Biochemist: How does a small helical binder cover a greasy surface that has charged side chains scattered around it? That is the problem with this site on an archaeal ArnR1-like winged helix-turn-helix domain-containing protein.

The target sequence: MIFVRARGEDGNESGTSKDEPIRRRSSLEIAADMLEAARKGARKTSIMYRANLSHALLQSYLGVLVGEELLNRSGEPERFHLSEKGSKLLRHLQELKRLERAYNRKLELINELLPPNR

The starting 68-residue minibinder: DEMSSGDIARLLREELSDIPRRMSKTMARIIEVMLDTPRKSAASANARRRRRIFILVFLYFFLRRMLQ

Structure prediction before any mutation:
């Protein structure tokens, strides 16, 4: 089950951690941070801390990620690991982030050379 | 040199033309992974399909913000 619509639209001021940036993370960015935190296997609290999530938000996203088989839980104490599906998703999310950064950087250079909106 | 800042900006826009295409291909792969239905779920196919469409709307919103 996915809470993306409700959480993604409300992620600015409720349930989100105190990361202080003016811009809030999208649901996809939060999922990517959680997948990254679980790359080498991670306990729930480690994922919460490293992805900067409240407990409520952690439980919501973790339920979705496990339910979609992006994370597998196993072990004692319980740990979360990337599935093959989760690893594919993380690689694509990382590639998308790299392309976004490259696009924004080149766009900034263009705007400095051609200041159309003074 | 003879290159104006306008000429340089034009060349940078040419380099930019490939990035949106690669982003679209990467987004398509993301969508394919997200649409892969887990076999453990007993939830109705219609409910899962509606949730997946909802995720696609959020992905579209995310991509739109990145390109502004």
């Amino acid at each position: 089950m996915i809470f993306v619509r409700a959480r993604g639209e409300d992620g600015n001021e409720s349930g989100t951690s105190k990361d202080e940036p003016i811009r809030r993370r999208s649901s996809l960015e939060i999922a990517a941070d959680m997948l990254e935190a679980a790359r080498k296997g991670a306990r729930k609290t480690s994922i919460m801390y490293r992805a900067n999530l409240s407990h409520a938000l952690l439980q919501s996203y973790l339920g979705v990620l496990v339910g979609e088989e992006l994370l597998n839980r196993s072990g004692e104490p319980e740990r979360f690991h990337l599935s093959e599906k989760g690893s594919k998703l993380l690689r694509h999310l990382q590639e998308l982030k790299r392309l976004e950064r490259a696009y924004n950087r080149k766009l900034e250079l263009i705007n400095e050379l051609l200041p159309p909106n003074r | 040199d003879e290159m104006s800042s306008g000429d340089i900006a034009r060349l940078l826009r040419e380099e930019l033309s490939d990035i949106p295409r690669r982003m679209s291909k990467t987004m398509a792969r993301i969508i394919e992974v997200m649409l892969d239905t887990p076999r453990k779920s007993a939830a109705s196919a219609n409910a899962r399909r509606r949730r997946r469409i909802f995720i696609l709307v959020f992905l579209y919103f995310f991509l739109r913000r990145m390109l502004q």

Structural biologist: Its first helix lies along the target's long C-terminal helix, while its second sits near target Leu28 and Glu68. Every structure here, and every gain, loss or tie, is a computed estimate rather than a measurement.

Biochemist: Each round is compared with the parent, the best design so far. What do the binder swaps L16K and M23G do?

Structural biologist: They are predicted to diminish binding. In the first helix, Leu16 rests on target Tyr103, Lys106 and Ile110, and Met23 on target Leu96 and Leu99. The variant has no reliable placement, perhaps because lysine adds charge to an oily patch and glycine removes a side chain. The parent stays.

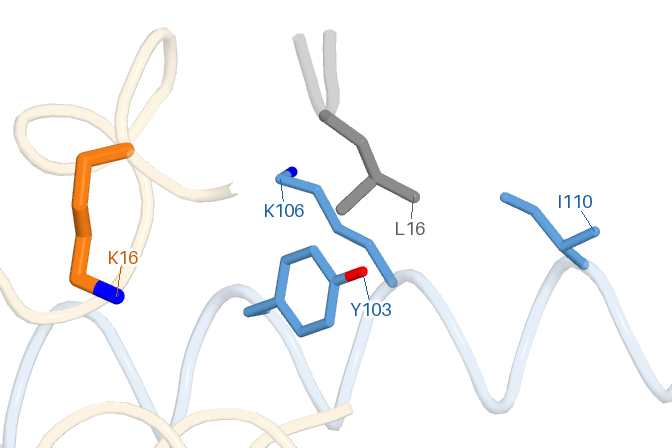
L16K overlaid on the parent's pose near target Tyr103, Lys106 and Ile110, with the old side chain gray, the new one orange and target residues blue. The close-ups each come from a single predicted structure, whose polar contacts are dashed; only those that persist from model to model count as bonds in the text.

Biochemist: What about I19V?

Structural biologist: This swap is predicted to diminish binding and is dropped. Ile19 nestles among target Leu99, Ala102, Tyr103 and Lys106. With valine, one carbon smaller, the pose becomes uncertain, suggesting that this space needs filling.

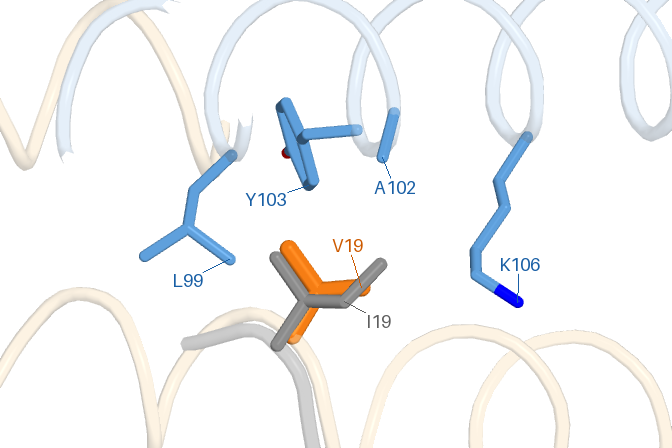
I19V beside target Leu99, Ala102, Tyr103 and Lys106.

Biochemist: And F54W with F62L, in the second helix?

Structural biologist: The pair is predicted to boost binding and becomes the parent. Phe54 has no consistent partner, whereas the larger tryptophan reaches target Phe3, Val64 and Glu68. Leu62 keeps the phenylalanine's contact with target Leu28, and binder Met34 picks up target Leu89. The added ring surface is a plausible cause, but neither swap is tested alone.

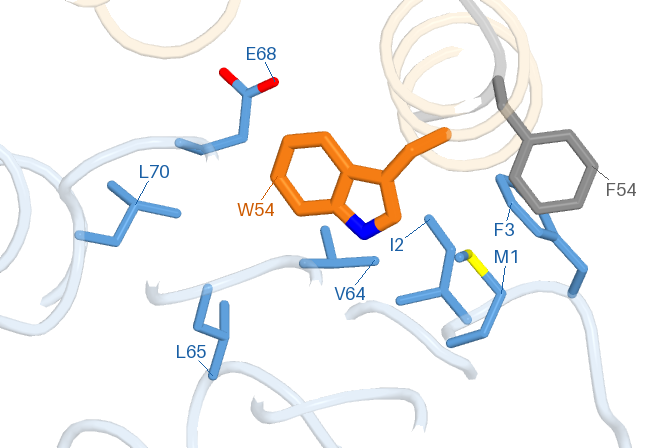
F54W near target Phe3, Val64 and Glu68, with the old binder overlaid on the new pose.

Biochemist: How does R51G fare?

Structural biologist: It is predicted to diminish binding sharply, so we keep the parent. Arg51, in the second helix, lies against target Glu68 and forms a salt bridge with it. Glycine can do neither and may also loosen the helix; no dependable pose emerges.

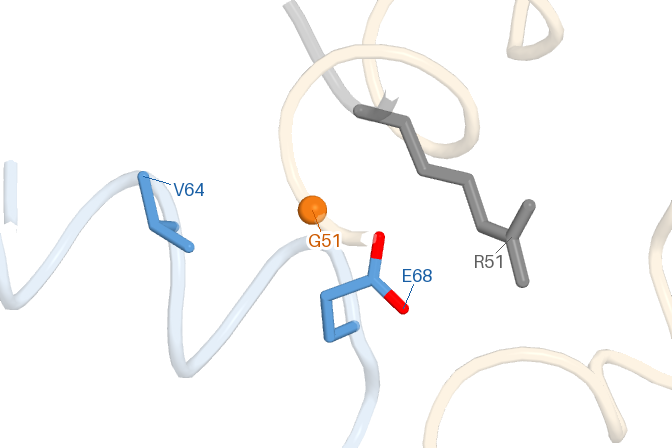
R51G overlaid on the parent's pose near target Val64 and Glu68.

Biochemist: L16A together with R22H?

Structural biologist: That combination is predicted to diminish binding greatly and is discarded. In this parent, Leu16 touches target Tyr103 and Lys106, and Arg22 leans on target Leu99. Both replacements are shorter and may fail to reach, though the model cannot settle on a complex.

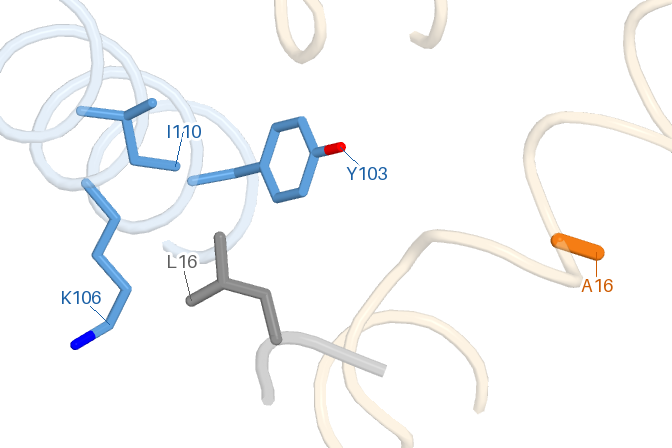
L16A overlaid on the parent's pose near target Tyr103, Lys106 and Ile110.

Biochemist: What happens with D1N and L12I?

Structural biologist: Predicted binding is essentially unchanged, so the parent stands. The binder's first residue makes no lasting contact either way, and Ile12 meets target Ile110 just as Leu12 does. Either hydrophobic shape seems acceptable there.

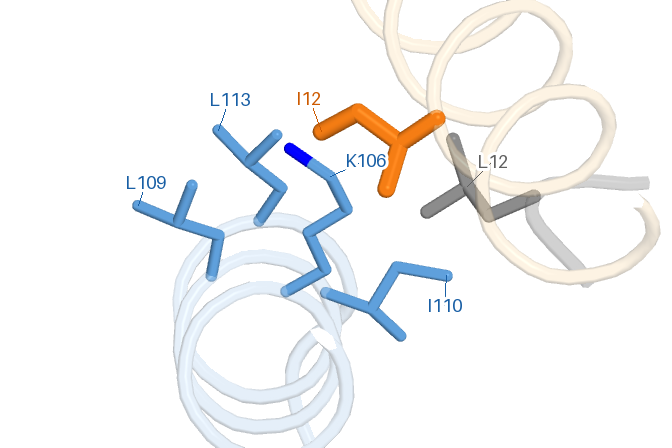
L12I near target Lys106, Leu109, Ile110 and Leu113.

Biochemist: And V33I plus A47E?

Structural biologist: Together they are predicted to boost binding substantially, and both are carried forward. Near the end of the first helix, Ile33 keeps valine's contacts with target Lys85 and Leu89 and adds Lys88, whose long stem offers hydrophobic surface. Position 47 stays clear of the target. Elsewhere, binder Met34 gains target Leu70, and Arg51 gains target Val64 and a hydrogen bond to the Gly67 backbone. The interface seems to settle more snugly, though either swap could be responsible.

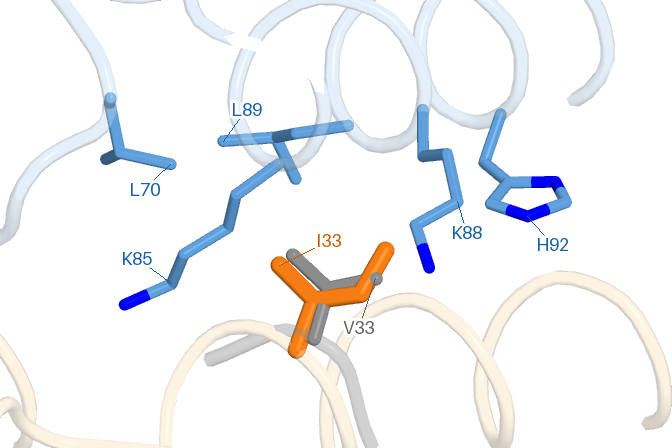
V33I near target Lys85, Lys88 and Leu89.

Biochemist: What comes of R22A with R65M?

Structural biologist: They are predicted to diminish binding, and neither is kept. Arg22 pairs with target Glu95, and Arg65, in the second helix, with target Glu29 and Glu100. Ala22 still touches target Leu99, and Met65 lies against Leu96 and Glu100, but the salt bridges disappear, as does Met34's contact with target Leu70. The new packing apparently cannot make up for these losses.

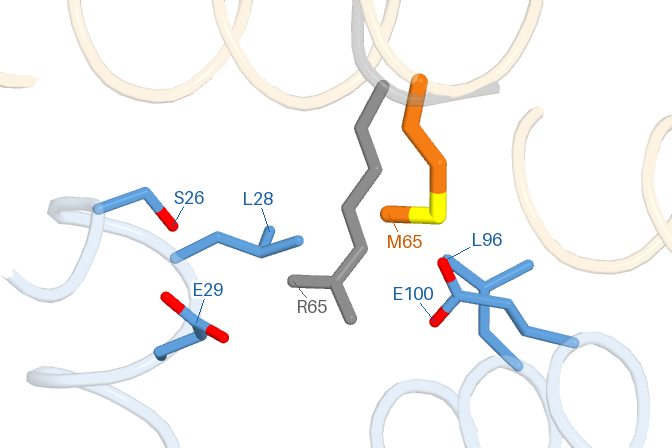
R65M near target Glu29, Leu96 and Glu100.

Biochemist: And M23Y with R65W?

Structural biologist: This round is predicted to diminish binding severely, leaving the parent in place. Met23 fits against target Leu96, Leu99 and Glu100, where a rigid ring may be awkward, and tryptophan cannot replace Arg65's salt bridges. These are inferences, since the variant's placement is unreliable.

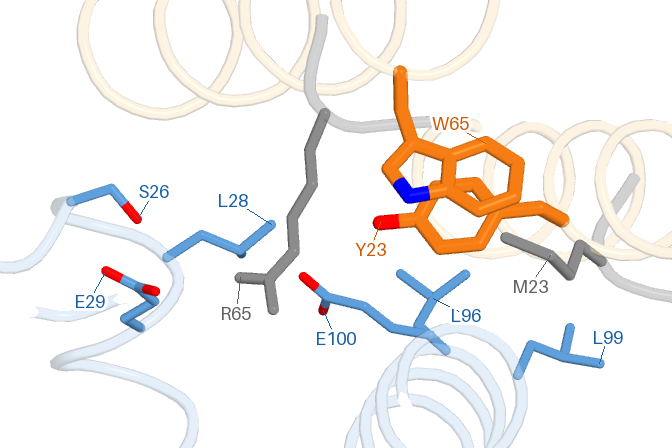
R65W and M23Y near target Glu29, Leu96, Leu99 and Glu100.

Biochemist: How about E15Q and R51K?

Structural biologist: They are predicted to diminish binding markedly and are set aside. Glu15 forms a salt bridge with target Lys106, which neutral glutamine only grazes. Lys51 merely brushes target Glu68, giving up arginine's salt bridge and its contacts with Val64 and Gly67. Binder Thr26, Met34 and Trp54 also lose contacts. Positive charge alone seems insufficient at 51, although Gln15 may share the blame.

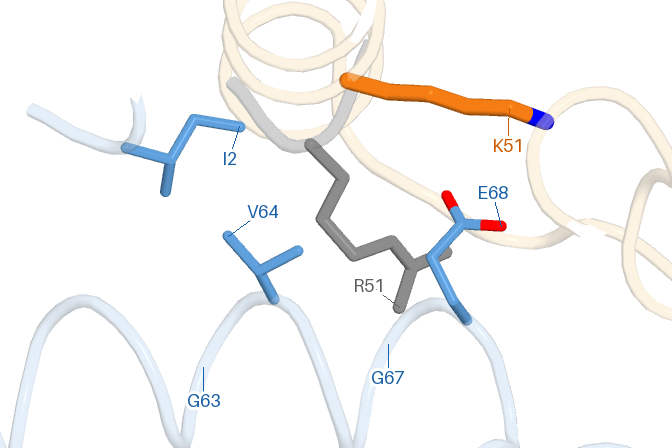
R51K near target Val64, Gly67 and Glu68.

Biochemist: What of E15D with I30L?

Structural biologist: These too are predicted to diminish binding greatly, so the parent remains. Aspartate may be too short to reach target Lys106, and leucine branches differently from Ile30, which sits against target Leu89, His92 and Leu93. With no trustworthy pose, the cause stays open.

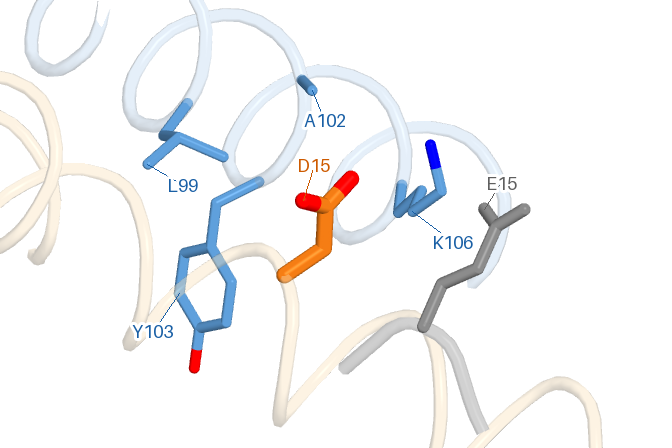
E15D overlaid on the parent's pose near target Tyr103 and Lys106.

Biochemist: T26R and R51Y?

Structural biologist: The pair is predicted to diminish binding steeply and is not retained. Compact Thr26 sits against target His92, Glu95 and Leu96, where arginine may be crowded, and Tyr51 has no charge to offer target Glu68. The binder's position becomes too uncertain to check either idea.

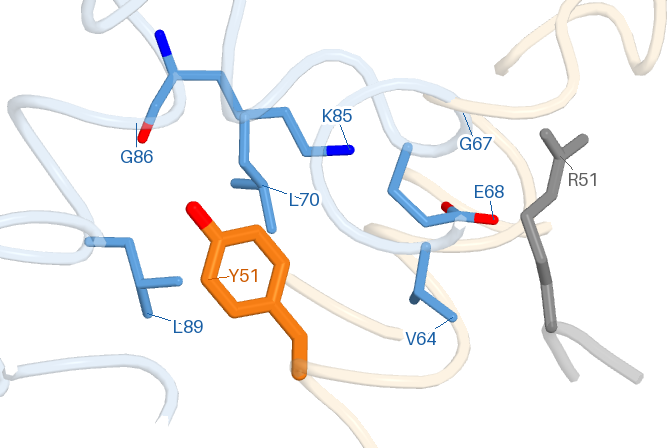
R51Y overlaid on the parent's pose near target Val64, Gly67 and Glu68.

Biochemist: And T26V with R51G?

Structural biologist: Again the swaps are predicted to diminish binding heavily, and the parent holds. Valine preserves threonine's contacts, but Gly51 hardly reaches target Val64 and loses the salt bridge and hydrogen bond. Binder Arg50 gains target Ser60 and Val64, and Phe58 gains Leu96, while Trp54, Ile55 and Phe61 each lose a partner. Glycine is the likelier cause, given its earlier effect alone.

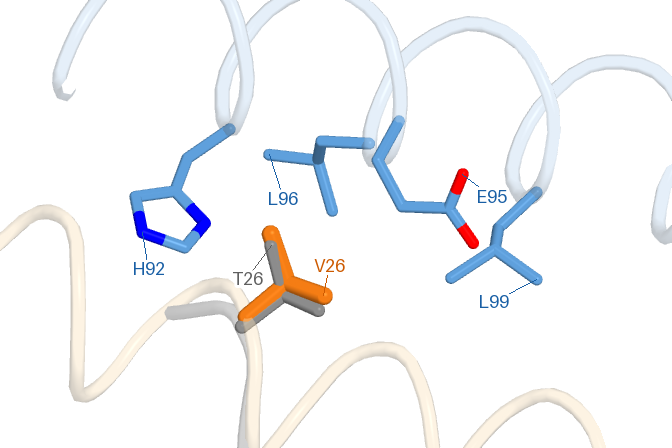
T26V beside target His92, Glu95, Leu96 and Leu99.

Biochemist: What do L16I and F58L give?

Structural biologist: They are predicted to diminish binding and are left behind. Ile16 keeps target Tyr103 and Leu107 but trades Ile110 for Lys106. Leu58, like the phenylalanine, touches target Ser27 and Leu28. Binder Ile19 loses target Lys106, Trp54 loses Phe3, and Arg65 loses its bridge to Glu29, so small shape changes may spread along the interface.

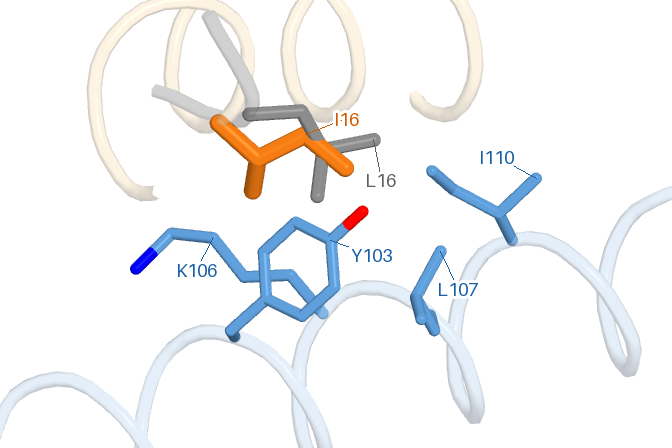
L16I among target Tyr103, Lys106, Leu107 and Ile110.

Biochemist: And P38A with R50M?

Structural biologist: That round is predicted to diminish binding strongly, so the parent is unchanged. Pro38, in the loop between the helices, rests on target Glu68 and Glu69, and its rigidity may help shape that loop. Arg50 has no regular partner in the parent, so contacts suggest nothing there. The variant lacks a credible pose.

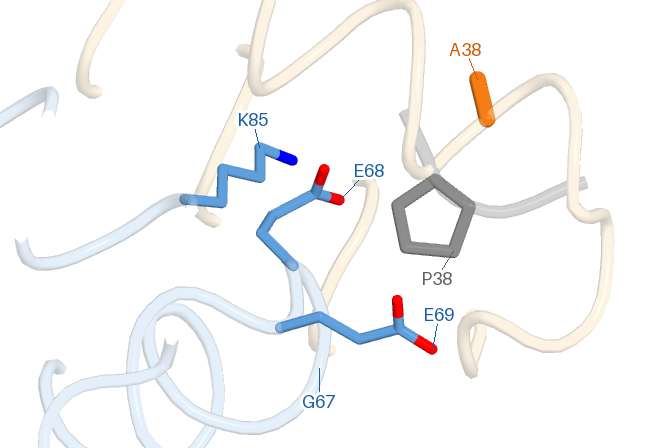
P38A overlaid on the parent's pose near target Glu68 and Glu69.

Biochemist: What does P20K do?

Structural biologist: It is predicted to boost binding and gives the new parent. Both residues touch target Tyr103, so contacts don't explain the gain. Proline lacks the backbone NH needed for helical hydrogen bonding, so lysine may let the first helix form more regularly.

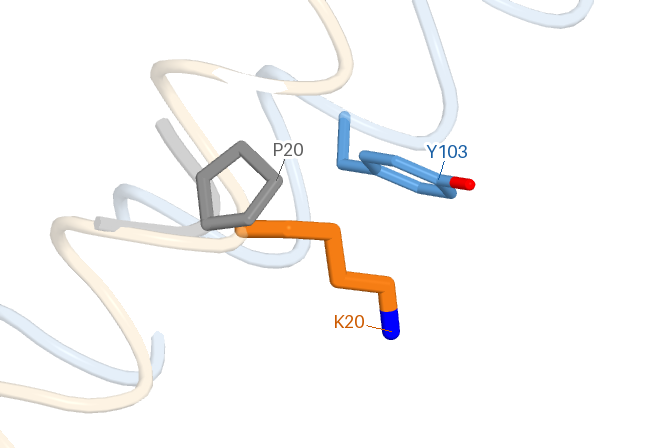
P20K beside target Tyr103.

Biochemist: And L12R with I30K?

Structural biologist: They are predicted to diminish binding drastically and are not adopted. Leu12 covers target Ile110, and Ile30 meets target Leu89, His92 and Leu93. Both swaps put charge against largely hydrophobic surface, which may be why no convincing complex appears.

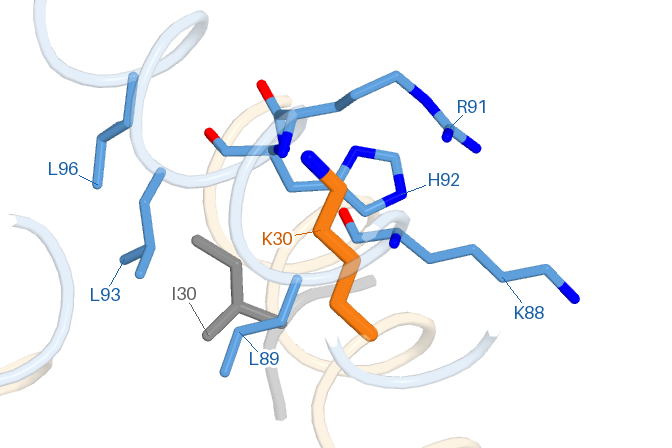
I30K overlaid on the parent's pose near target Leu89, His92 and Leu93.

Biochemist: Which design comes out best overall?

Structural biologist: The one carrying P20K, V33I, A47E, F54W and F62L. Its interface is modelled with confidence, and it is predicted to bind far better than the starting design.

Its sequence: DEMSSGDIARLLREELSDIKRRMSKTMARIIEIMLDTPRKSAASANERRRRRIWILVFLYFLLRRMLQ

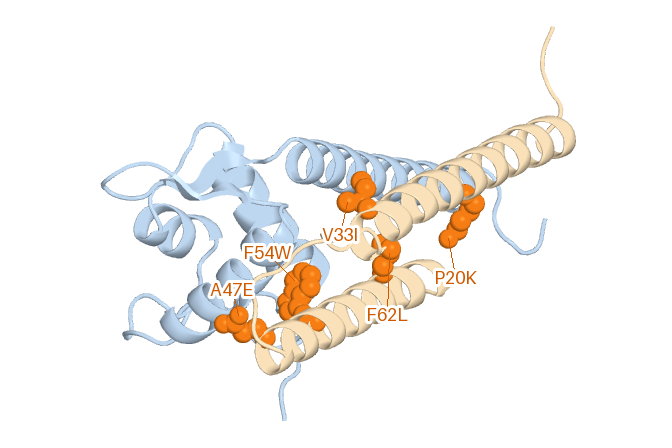
The whole final complex, with the target pale blue, the binder pale orange and side chains that differ from the start as orange spheres.

Biochemist: So what does this target want from a binder?

Structural biologist: The predictions favor a hydrophobic stripe along the binder's first helix: Leu12 or Ile12, Leu16, Ile19, Met23, Ile30 and Ile33, covering the target from Ile110 back to Leu89. On the second helix, they favor tryptophan at 54, which in the final model meets target Ala31, Tyr61 and Val64, with Phe58 and Leu62 on target Leu28.

Around that core, they favor long, complementary charged side chains: binder Arg51 for target Glu68 and the Gly67 backbone, Arg65 for target Glu29 and Glu100, and Glu15 for target Lys106.

They disfavor shrinking Ile19, replacing Arg51, having proline at 20, and putting charge or glycine into the stripe. Only I19V, R51G and P20K are isolated swaps, so the other preferences are more tentative.